# Mutating a helical minibinder against PhoB

The target was PhoB, the bacterial transcriptional regulator of the phosphate regulon. All structures were computed, and every effect reflects how a model rated the interface rather than a measurement.

Target sequence: MKPQHKVLLVDDEADILELLQYNLEKEGYQVRTALNGKKGVEEARHFSPDLVLLDIMMPEQDGVETCRQLRELPEMQNAYIIFLTARAEEYSEIAAFEVGADDYIIKPIKPRALMSRLSALFRRETKKKKSDSKISIGDLVIDRSSYTVSIREEQVTLPKKEFELLYFLAQNPTKVFSRDDLLHNIWGSDVYVLARTVDVHIRKVREKIGEGYITTVKGVGYKFELN

Starting design: GEEERRRREEIIDQMLEFYFGDDEKMREFAKEVLLERAKRSPADLAIILAAYDIESGPAFAAAAKSEEERELYERLFIKLLAAIIKEYRKKKQ

Predicted structure:
């Protein structure tokens, strides 16, 4: 019996919530909805979702601010946050990842495509769960089983995709991966995010663990190498 | 059977065509037919939802000749689906 993953939907359009909730529940997810960002944050505290689908353009409190508040909650440390956006504009995408979102989906949201994406996401997570997966290199400790990172024994918080990117590189030290390699391995084969997404995530990781672990190989990609 | 399924799909496609057409009376008629069929039949609900998943269906996509019309039809389709789902869920009580 597979575990029932919990999904929180936050969008100010009730018709979209109705459509997505029906389709997600049909696929076996436990679903809660919120019509605005403030109620979304409150619902997340009590529901402890595994994934949040979050509209960017909402009145009063937009999705970017809502994501920032969600990431401050202990219950949301290991949850996926995926933005829903009308358009994949460069500035909006960068802002989303700056506040700790893991991915985005362009509206209109087609239920079949969404279900496929979520299924692939959770399948990858389940597959990786069972190994002894602690990596210690220099002052850095990465624990895959608990999704925790520490530097000099001080815990550092990384959203799921930042963590997965760091862990993947650290598992393959000194090996250079292109942006496309990293997109495929971290976001999967049905990738809709821009290759620049990798660059943003690398920068966010460096800000949190320091510059001495991930090296840019100019014109080629990135590698993990303690300097 | 296969013939009954094909006939069912043809009726739903025709109603979707009316729903996105210019005639308000035919739009309301189509909405009522789609609602009633989905409420009585999970198979019909599935066909209607599938039409949305394939990029608004062939007839719907062909009718939208501008990005403005495409966006309008998309909003109308979502509104229709939400209404249908609400009524279907009320029936299940």
């Amino acid at each position: 019996m597979k575990p029932q993953h919990k999904v929180l939907l936050v969008d100010d359009e009730a018709d979209i919530l109705e459509l997505l909730q029906y389709n997600l529940e049909k696929e076996g997810y436990q679903v809660r909805t919120a019509l605005n960002g403030k109620k979304g944050v409150e619902e997340a505290r009590h529901f402890s979702p595994d994934l949040v689908l979050l509209d960017i353009m909402m009145p009063e409190q937009d999705g970017v601010e809502t994501c920032r508040q969600l990431r401050e909650l202990p219950e949301m440390q290991n949850a996926y946050i995926i933005f829903l956006t009308a358009r994949a504009e460069e500035y909006s995408e960068i802002a989303a990842f700056e506040v700790g979102a893991d991915d985005y989906i362009i509206k209109p949201i087609k239920p079949r495509a969404l279900m496929s994406r979520l299924s692939a996401l959770f399948r990858r997570e389940t597959k990786k769960k069972k190994s002894d997966s602690k990596i210690s290199i220099g002052d850095l400790v990465i624990d895959r089983s608990s999704y925790t990172v520490s530097i000099r024994e001080e815990q550092v918080t990384l959203p799921k995709k930042e963590f997965e990117l760091l862990y993947f590189l650290a598992q393959n030290p000194t090996k250079v991966f292109s942006r496309d390699d990293l997109l495929h391995n971290i976001w999967g084969s049905d990738v809709y995010v821009l290759a620049r997404t990798v660059d943003v995530h690398i920068r966010k990781v460096r800000e949190k663990i320091g510059e001495g672990y991930i090296t840019t190989v100019k014109g080629v990609g990135y590698k993990f190498e303690l300097n | 059977g296969e013939e009954e399924r094909r006939r069912r799909e043809e009726i739903i496609d025709q109603m979707l065509e009316f729903y996105f057409g210019d005639d308000e009376k035919m739009r309301e008629f189509a909405k009522e037919v789609l609602l009633e069929r989905a409420k009585r039949s999970p198979a019909d609900l599935a066909i209607i939802l599938a039409a949305y998943d394939i990029e608004s269906g062939p007839a719907f996509a062909a009718a939208a000749k501008s990005e403005e019309e495409r966006e309008l039809y998309e909003r109308l389709f979502i509104k229709l689906l939400a209404a249908i789902i609400k009524e279907y869920r009320k029936k299940k009580q």

The 93-residue binder sat against the target helix spanning Asp15 to Lys26 and the neighboring stretch from Pro108 to Arg112. Its helix 5 ran along the target helix, making contact through Ile78, Leu81, Ala82, Ile85, Tyr88 and Arg89, while Glu74 paired with target Lys110. From helix 3, Leu45 and Leu49 rested on target Tyr22, and Tyr52 and Asp53 met target residues Lys110 to Arg112. Each variant was built on the incumbent, the best design so far, and compared with it.

## Helix 5 and the target's acidic residues

The first variant had lysine in place of binder Arg89, which formed salt bridges with target Glu18 and Glu25. Computed binding went down sharply, and the model could not place the binder with confidence. Positive charge alone seemed insufficient: arginine's broad guanidinium group may span two carboxylates better than lysine's single amine.

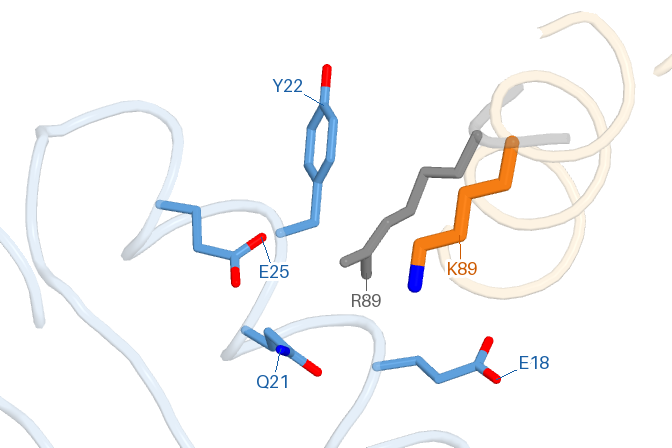
Lysine in place of Arg89 near target Glu18 and Glu25, with the old side chain gray, the new one orange and target residues blue. Only one of the repeated predictions is pictured each time, with dashes for its possible hydrogen bonds; the discussion ignores those that don't recur across predictions.

Alanine in place of the same Arg89 removed the side chain that reached those glutamates. This was predicted to be strongly deleterious, again leaving no reliable pose. Together, the two results suggested that the paired salt bridges helped anchor the starting design.

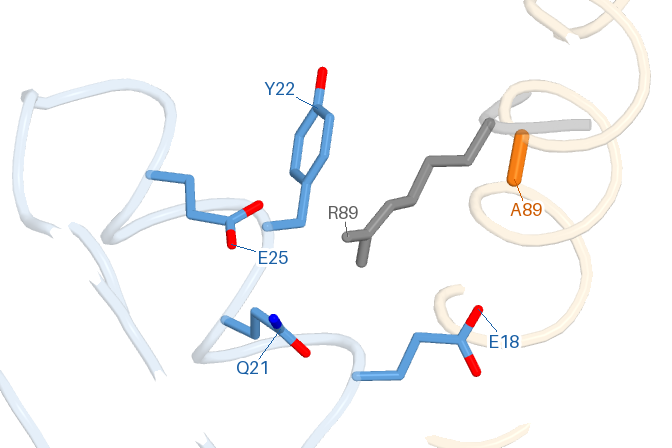
Alanine in place of Arg89, with target Glu18, Gln21, Tyr22 and Glu25.

Threonine was tried in place of binder Ile78, which lay against target Asp15. The modelled interface deteriorated badly, and the binder's position became uncertain. Threonine keeps the branched shape but is smaller and more polar, so it probably offered too little nonpolar surface.

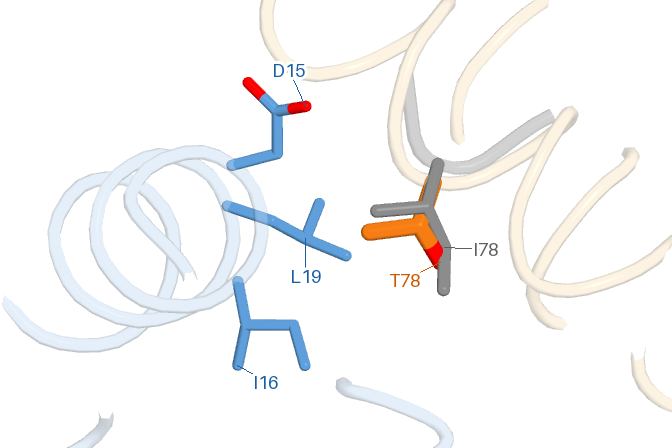
Threonine in place of Ile78, with target Asp15, Ile16 and Leu19.

## Helix 1 and the target's basic patch

The next variant carried glutamate in place of binder Phe18, which had no consistent contact with the target. The mutation was predicted to strengthen binding, and this variant became the incumbent. The new glutamate lay against target Lys110 and Arg112 and hydrogen-bonded to the Arg112 backbone. An acidic side chain plausibly suited this positive patch, where a backbone amide could donate a hydrogen bond.

The pose also shifted. Binder Tyr19 now met target Leu19 and Pro111, and made a backbone hydrogen bond with target Asn23. Binder Leu45 and Leu49 left target Tyr22, and binder Tyr52 lost its hydrogen bond to target Lys110. The benefit may therefore have come partly from the new seating.

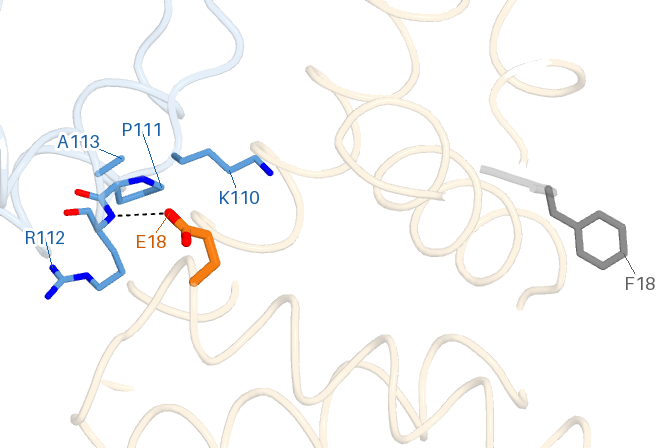
Glutamate in place of Phe18 beside target Lys110, Pro111 and Arg112, with the old binder overlaid on the new pose.

## Helix 5 from Glu71 to Ile85

Asparagine went in place of binder Leu81, which in this pose only grazed target Leu19. The change was computed to be highly unfavorable. Asparagine grazed the same residue, but binder Ile78 lost target Leu19 and binder Lys79 lost target Asp15, which instead paired with binder Lys86. Leucine may have mattered by supporting its neighbors' nonpolar packing.

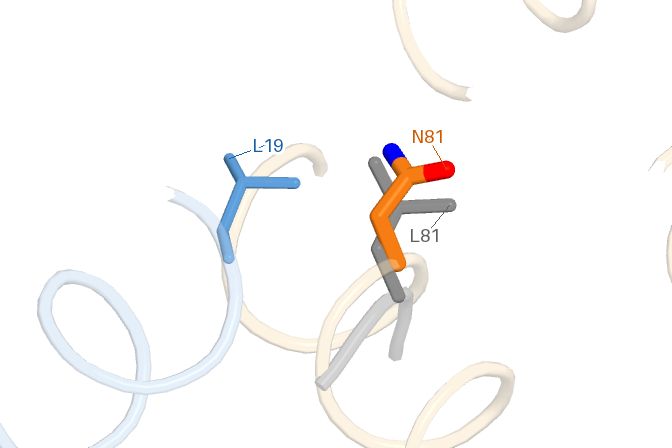
Asparagine in place of Leu81, with target Leu19.

Lysine in place of binder Glu71 reversed the charge of a residue that brushed target Ala86. This was predicted to be neutral, and the incumbent stayed. The lysine found no regular partner, consistent with a tolerant position at the rim.

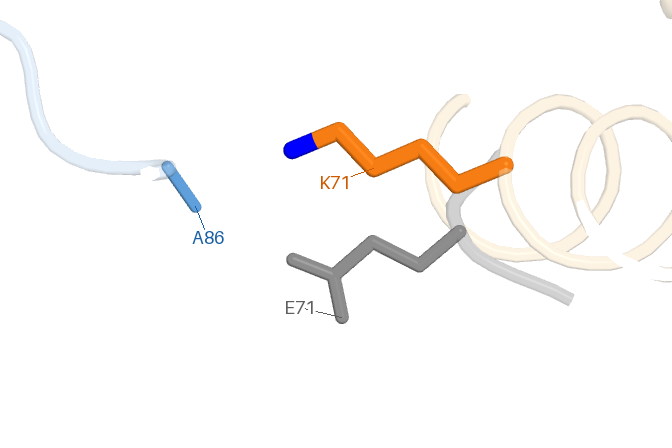
Lysine in place of Glu71, with target Ala86.

Another variant had arginine in place of binder Leu81, at the edge of target Leu19. Computed binding went down. Arginine made fuller contact with that leucine, and binder Glu18 gained a salt bridge to target Lys110 while losing its packing on Arg112. Binder Tyr19, however, let go of target Leu19 and Asn23. As with asparagine, a polar group here appeared to disturb the surrounding contacts.

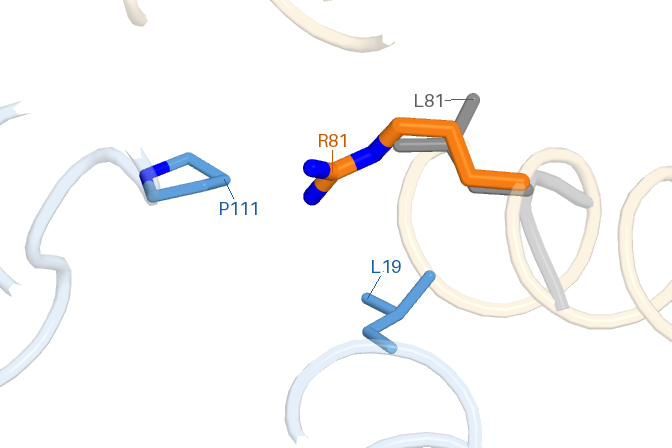
Arginine in place of Leu81, with target Leu19 and Pro111.

Glutamate was put in place of binder Ala82, which sat against target Asp15 and Glu18. It was predicted to weaken binding. Both contacts remained, but the new carboxylate lay close to the like charge of Asp15. Repulsion and added bulk probably both counted against it.

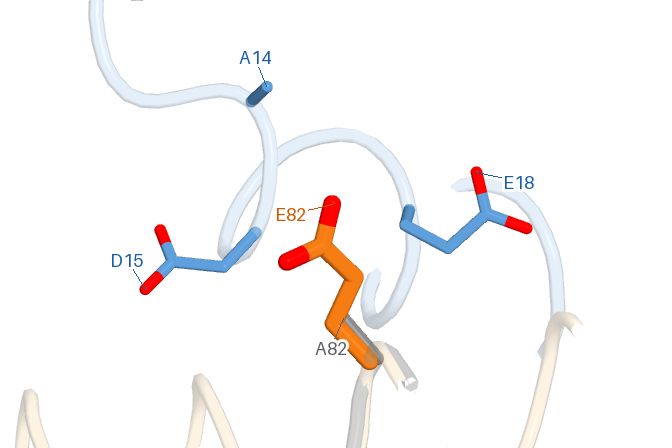
Glutamate in place of Ala82, with target Ala14, Asp15 and Glu18.

Serine in place of Ala82 presented a hydroxyl to those same two acids. Computed binding was essentially unchanged, so the mutation was not kept. Serine retained both contacts and hydrogen-bonded to target Asp15. It seemed small enough to fit, though the new bond may only have repaid the cost of shedding water.

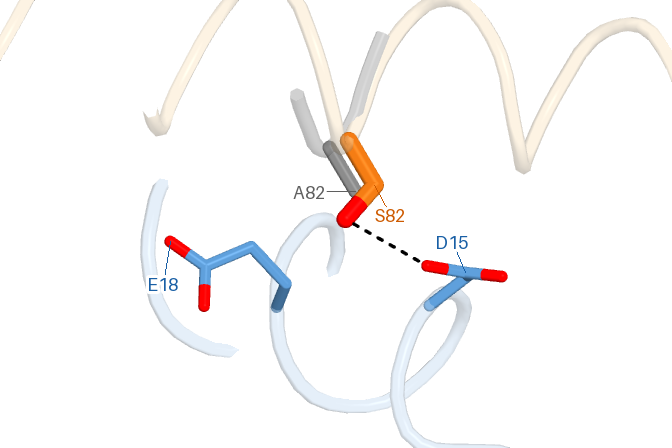
Serine in place of Ala82, with target Asp15 and Glu18.

Valine in place of binder Ile85 shortened a side chain that touched target Glu18, Leu19 and Tyr22. The modelled interface deteriorated. Valine still reached Glu18 and Tyr22 but fell short of Leu19, which picked up a contact with binder Phe20. Isoleucine's extra carbon probably completed the hydrophobic packing.

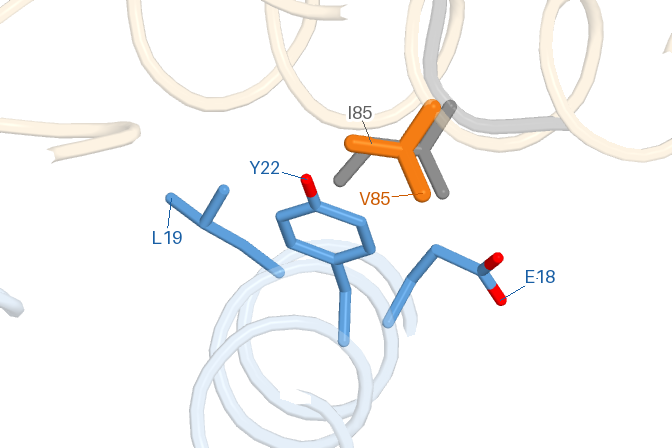
Valine in place of Ile85, with target Glu18, Leu19 and Tyr22.

## Around target Leu19 and Tyr22

Glutamine was introduced in place of binder Met26, a helix 2 residue resting on target Tyr22. A large drop in binding was predicted. Glutamine kept the contact and even hydrogen-bonded to the tyrosine, but binder Phe20 and Asp23 lost their hold on it, and binder Tyr19 lost its bond to target Asn23. The added hydrogen bond apparently could not replace the arrangement that a flexible, nonpolar methionine supported.

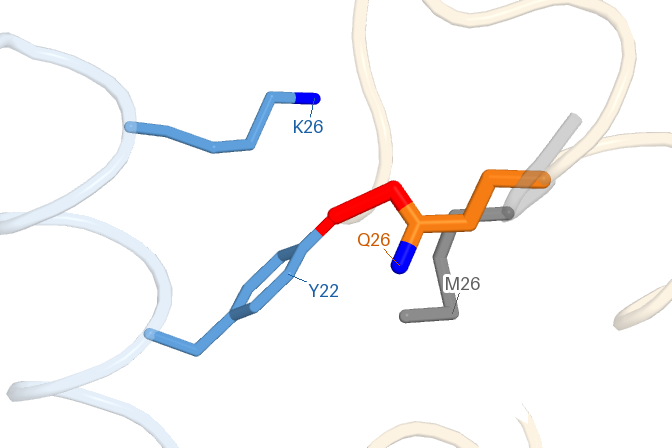
Glutamine in place of Met26, with target Tyr22 and Lys26.

Tryptophan in place of binder Phe20 enlarged another residue lying on target Tyr22. This was computed to be unfavorable. Tryptophan stayed on Tyr22 and hydrogen-bonded to target Asn23, while binder Tyr19 lost its own bond to that asparagine. Contacts near target Arg112 rearranged, and binder Asp22 came near the like charge of target Glu27. The larger ring may have nudged helix 1 out of its preferred position.

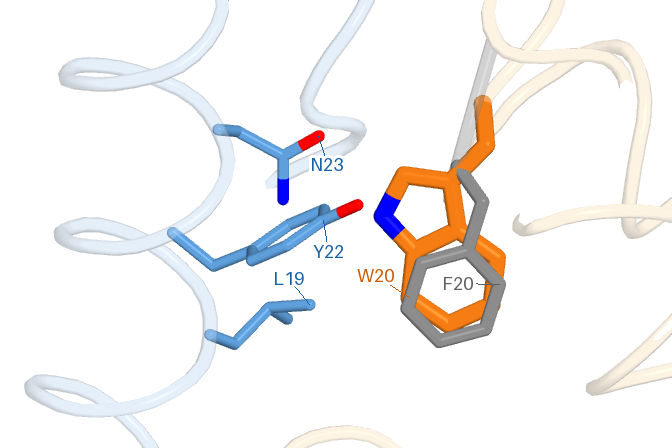
Tryptophan in place of Phe20, with target Leu19, Tyr22 and Asn23.

Tyrosine in place of binder Met26 offered an aromatic partner to target Tyr22. The modelled interface deteriorated severely, and no dependable pose emerged. With no contacts to inspect, the cause was uncertain, but a rigid ring may not have fitted where methionine could bend.

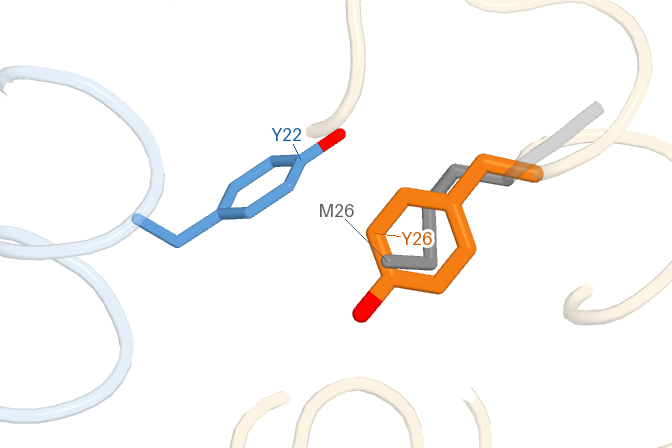
Tyrosine in place of Met26, with target Tyr22.

Leucine was tested in place of binder Tyr19, which touched target Leu19 and Pro111 and made the backbone hydrogen bond with Asn23. The mutation was predicted to be deleterious. The new side chain kept only a faint contact with target Asn23, and binder Ile78 also lost target Leu19. Tyrosine's long, flat ring probably covered the leucine and proline in a way the shorter residue could not.

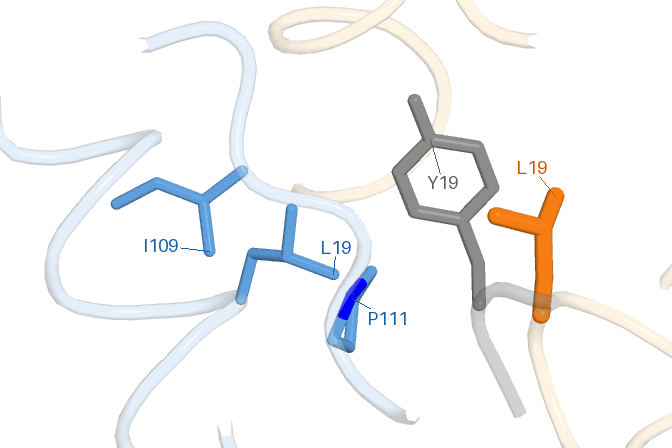
Leucine in place of binder Tyr19, with target Leu19, Ile109 and Pro111.

## Positions in helices 5, 3 and 1

Methionine in place of binder Ala82 put a long, uncharged side chain against target Asp15 and Glu18. Computed binding fell steeply, and the model settled on no trustworthy pose. Since serine had been tolerated and glutamate had not, limited room was the simplest explanation across all three.

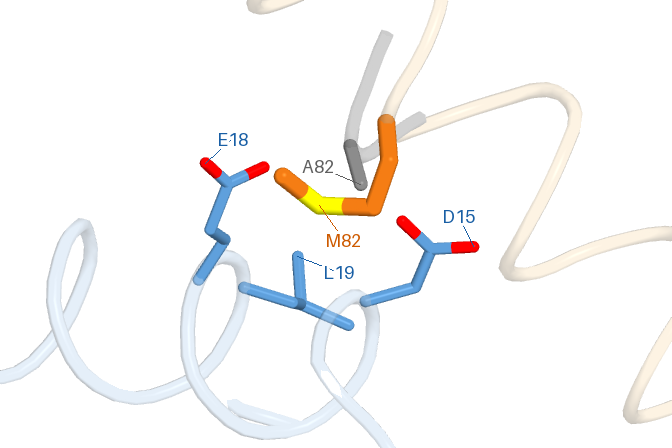
Methionine in place of Ala82, with target Asp15, Glu18 and Leu19.

Alanine went in place of binder Ile54, a helix 3 residue with no persistent target contact. This was predicted to be beneficial, and the variant became the incumbent, retaining Glu18. Alanine made no persistent contact either, but binder Glu18 exchanged its packing on target Arg112 for a hydrogen bond between their backbones. The contacts did not clearly explain the gain, which may have arisen from an adjustment within the binder.

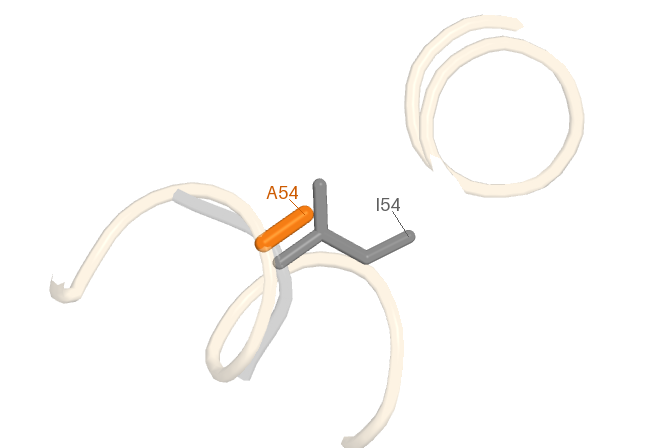
Alanine in place of Ile54, with no target residue near enough to be drawn.

Threonine in place of binder Ile78 was then tested on this incumbent, where the isoleucine touched target Asp15, Ile16 and Leu19. It was predicted to weaken binding. Threonine kept Asp15 and Ile16 but lost Leu19, which binder Leu81 now contacted. As in the starting design, the position seemed to need isoleucine's larger nonpolar surface.

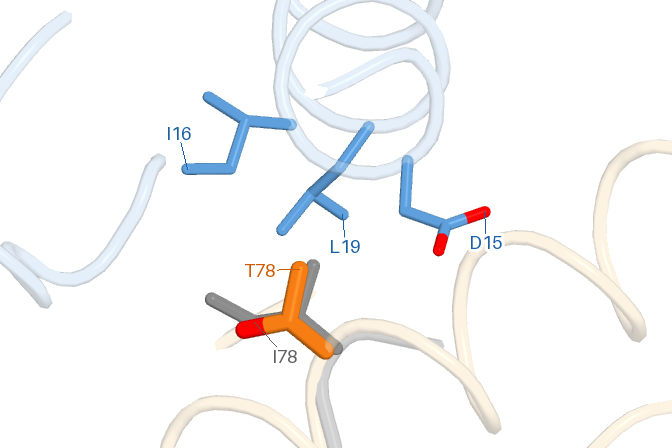
Threonine in place of Ile78, with target Asp15, Ile16 and Leu19.

Glutamine in place of binder Phe20 removed a ring that lay on target Leu19 and Tyr22. The change was computed to be very unfavorable. Glutamine merely skimmed those residues and target Asn23, although binder Leu81 gained contact with Leu19. Taken with the tryptophan result, this suggested a site suited to a nonpolar ring of phenylalanine's size.

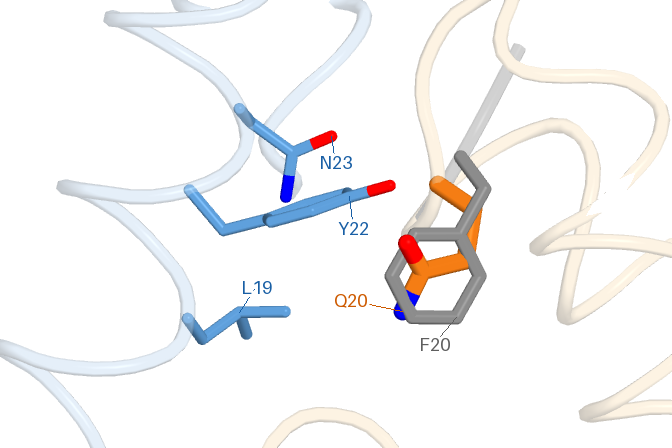
Glutamine in place of Phe20, with target Leu19, Tyr22 and Asn23.

## What the target wants from a binder

The best design carried glutamate in place of Phe18 and alanine in place of Ile54. Its interface was confidently modelled, and its predicted binding was far better than that of the start.

Final design: GEEERRRREEIIDQMLEEYFGDDEKMREFAKEVLLERAKRSPADLAIILAAYDAESGPAFAAAAKSEEERELYERLFIKLLAAIIKEYRKKKQ

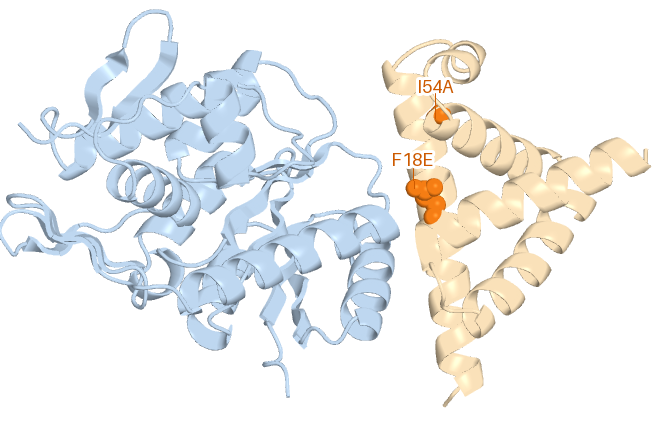
The final complex, with the target pale blue, the binder pale orange and the side chains that differ from the start as orange spheres.

The predictions favored close, largely nonpolar packing around target Leu19 and Tyr22. On the binder, this meant tyrosine at 19, reaching across to target Pro111, phenylalanine at 20, methionine at 26, isoleucine at 78 and 85, and a supporting leucine at 81. Position 82 needed a small side chain, alanine or serine, against target Asp15 and Glu18.

Around that core, they favored complementary charges: glutamate at binder position 18 beside target Lys110 and Arg112, and arginine at 89 bridging target Glu18 and Glu25, where alternatives were tested only in the starting pose. Alanine was preferred to isoleucine at 54 for unclear reasons, while position 71 tolerated either charge.

The changes to avoid, by these predictions, were shorter or more polar residues in the core, larger rings at 20 or 26, and bulk or negative charge at 82. An extra hydrogen bond or salt bridge did not make up for disturbed packing around target Leu19 and Tyr22.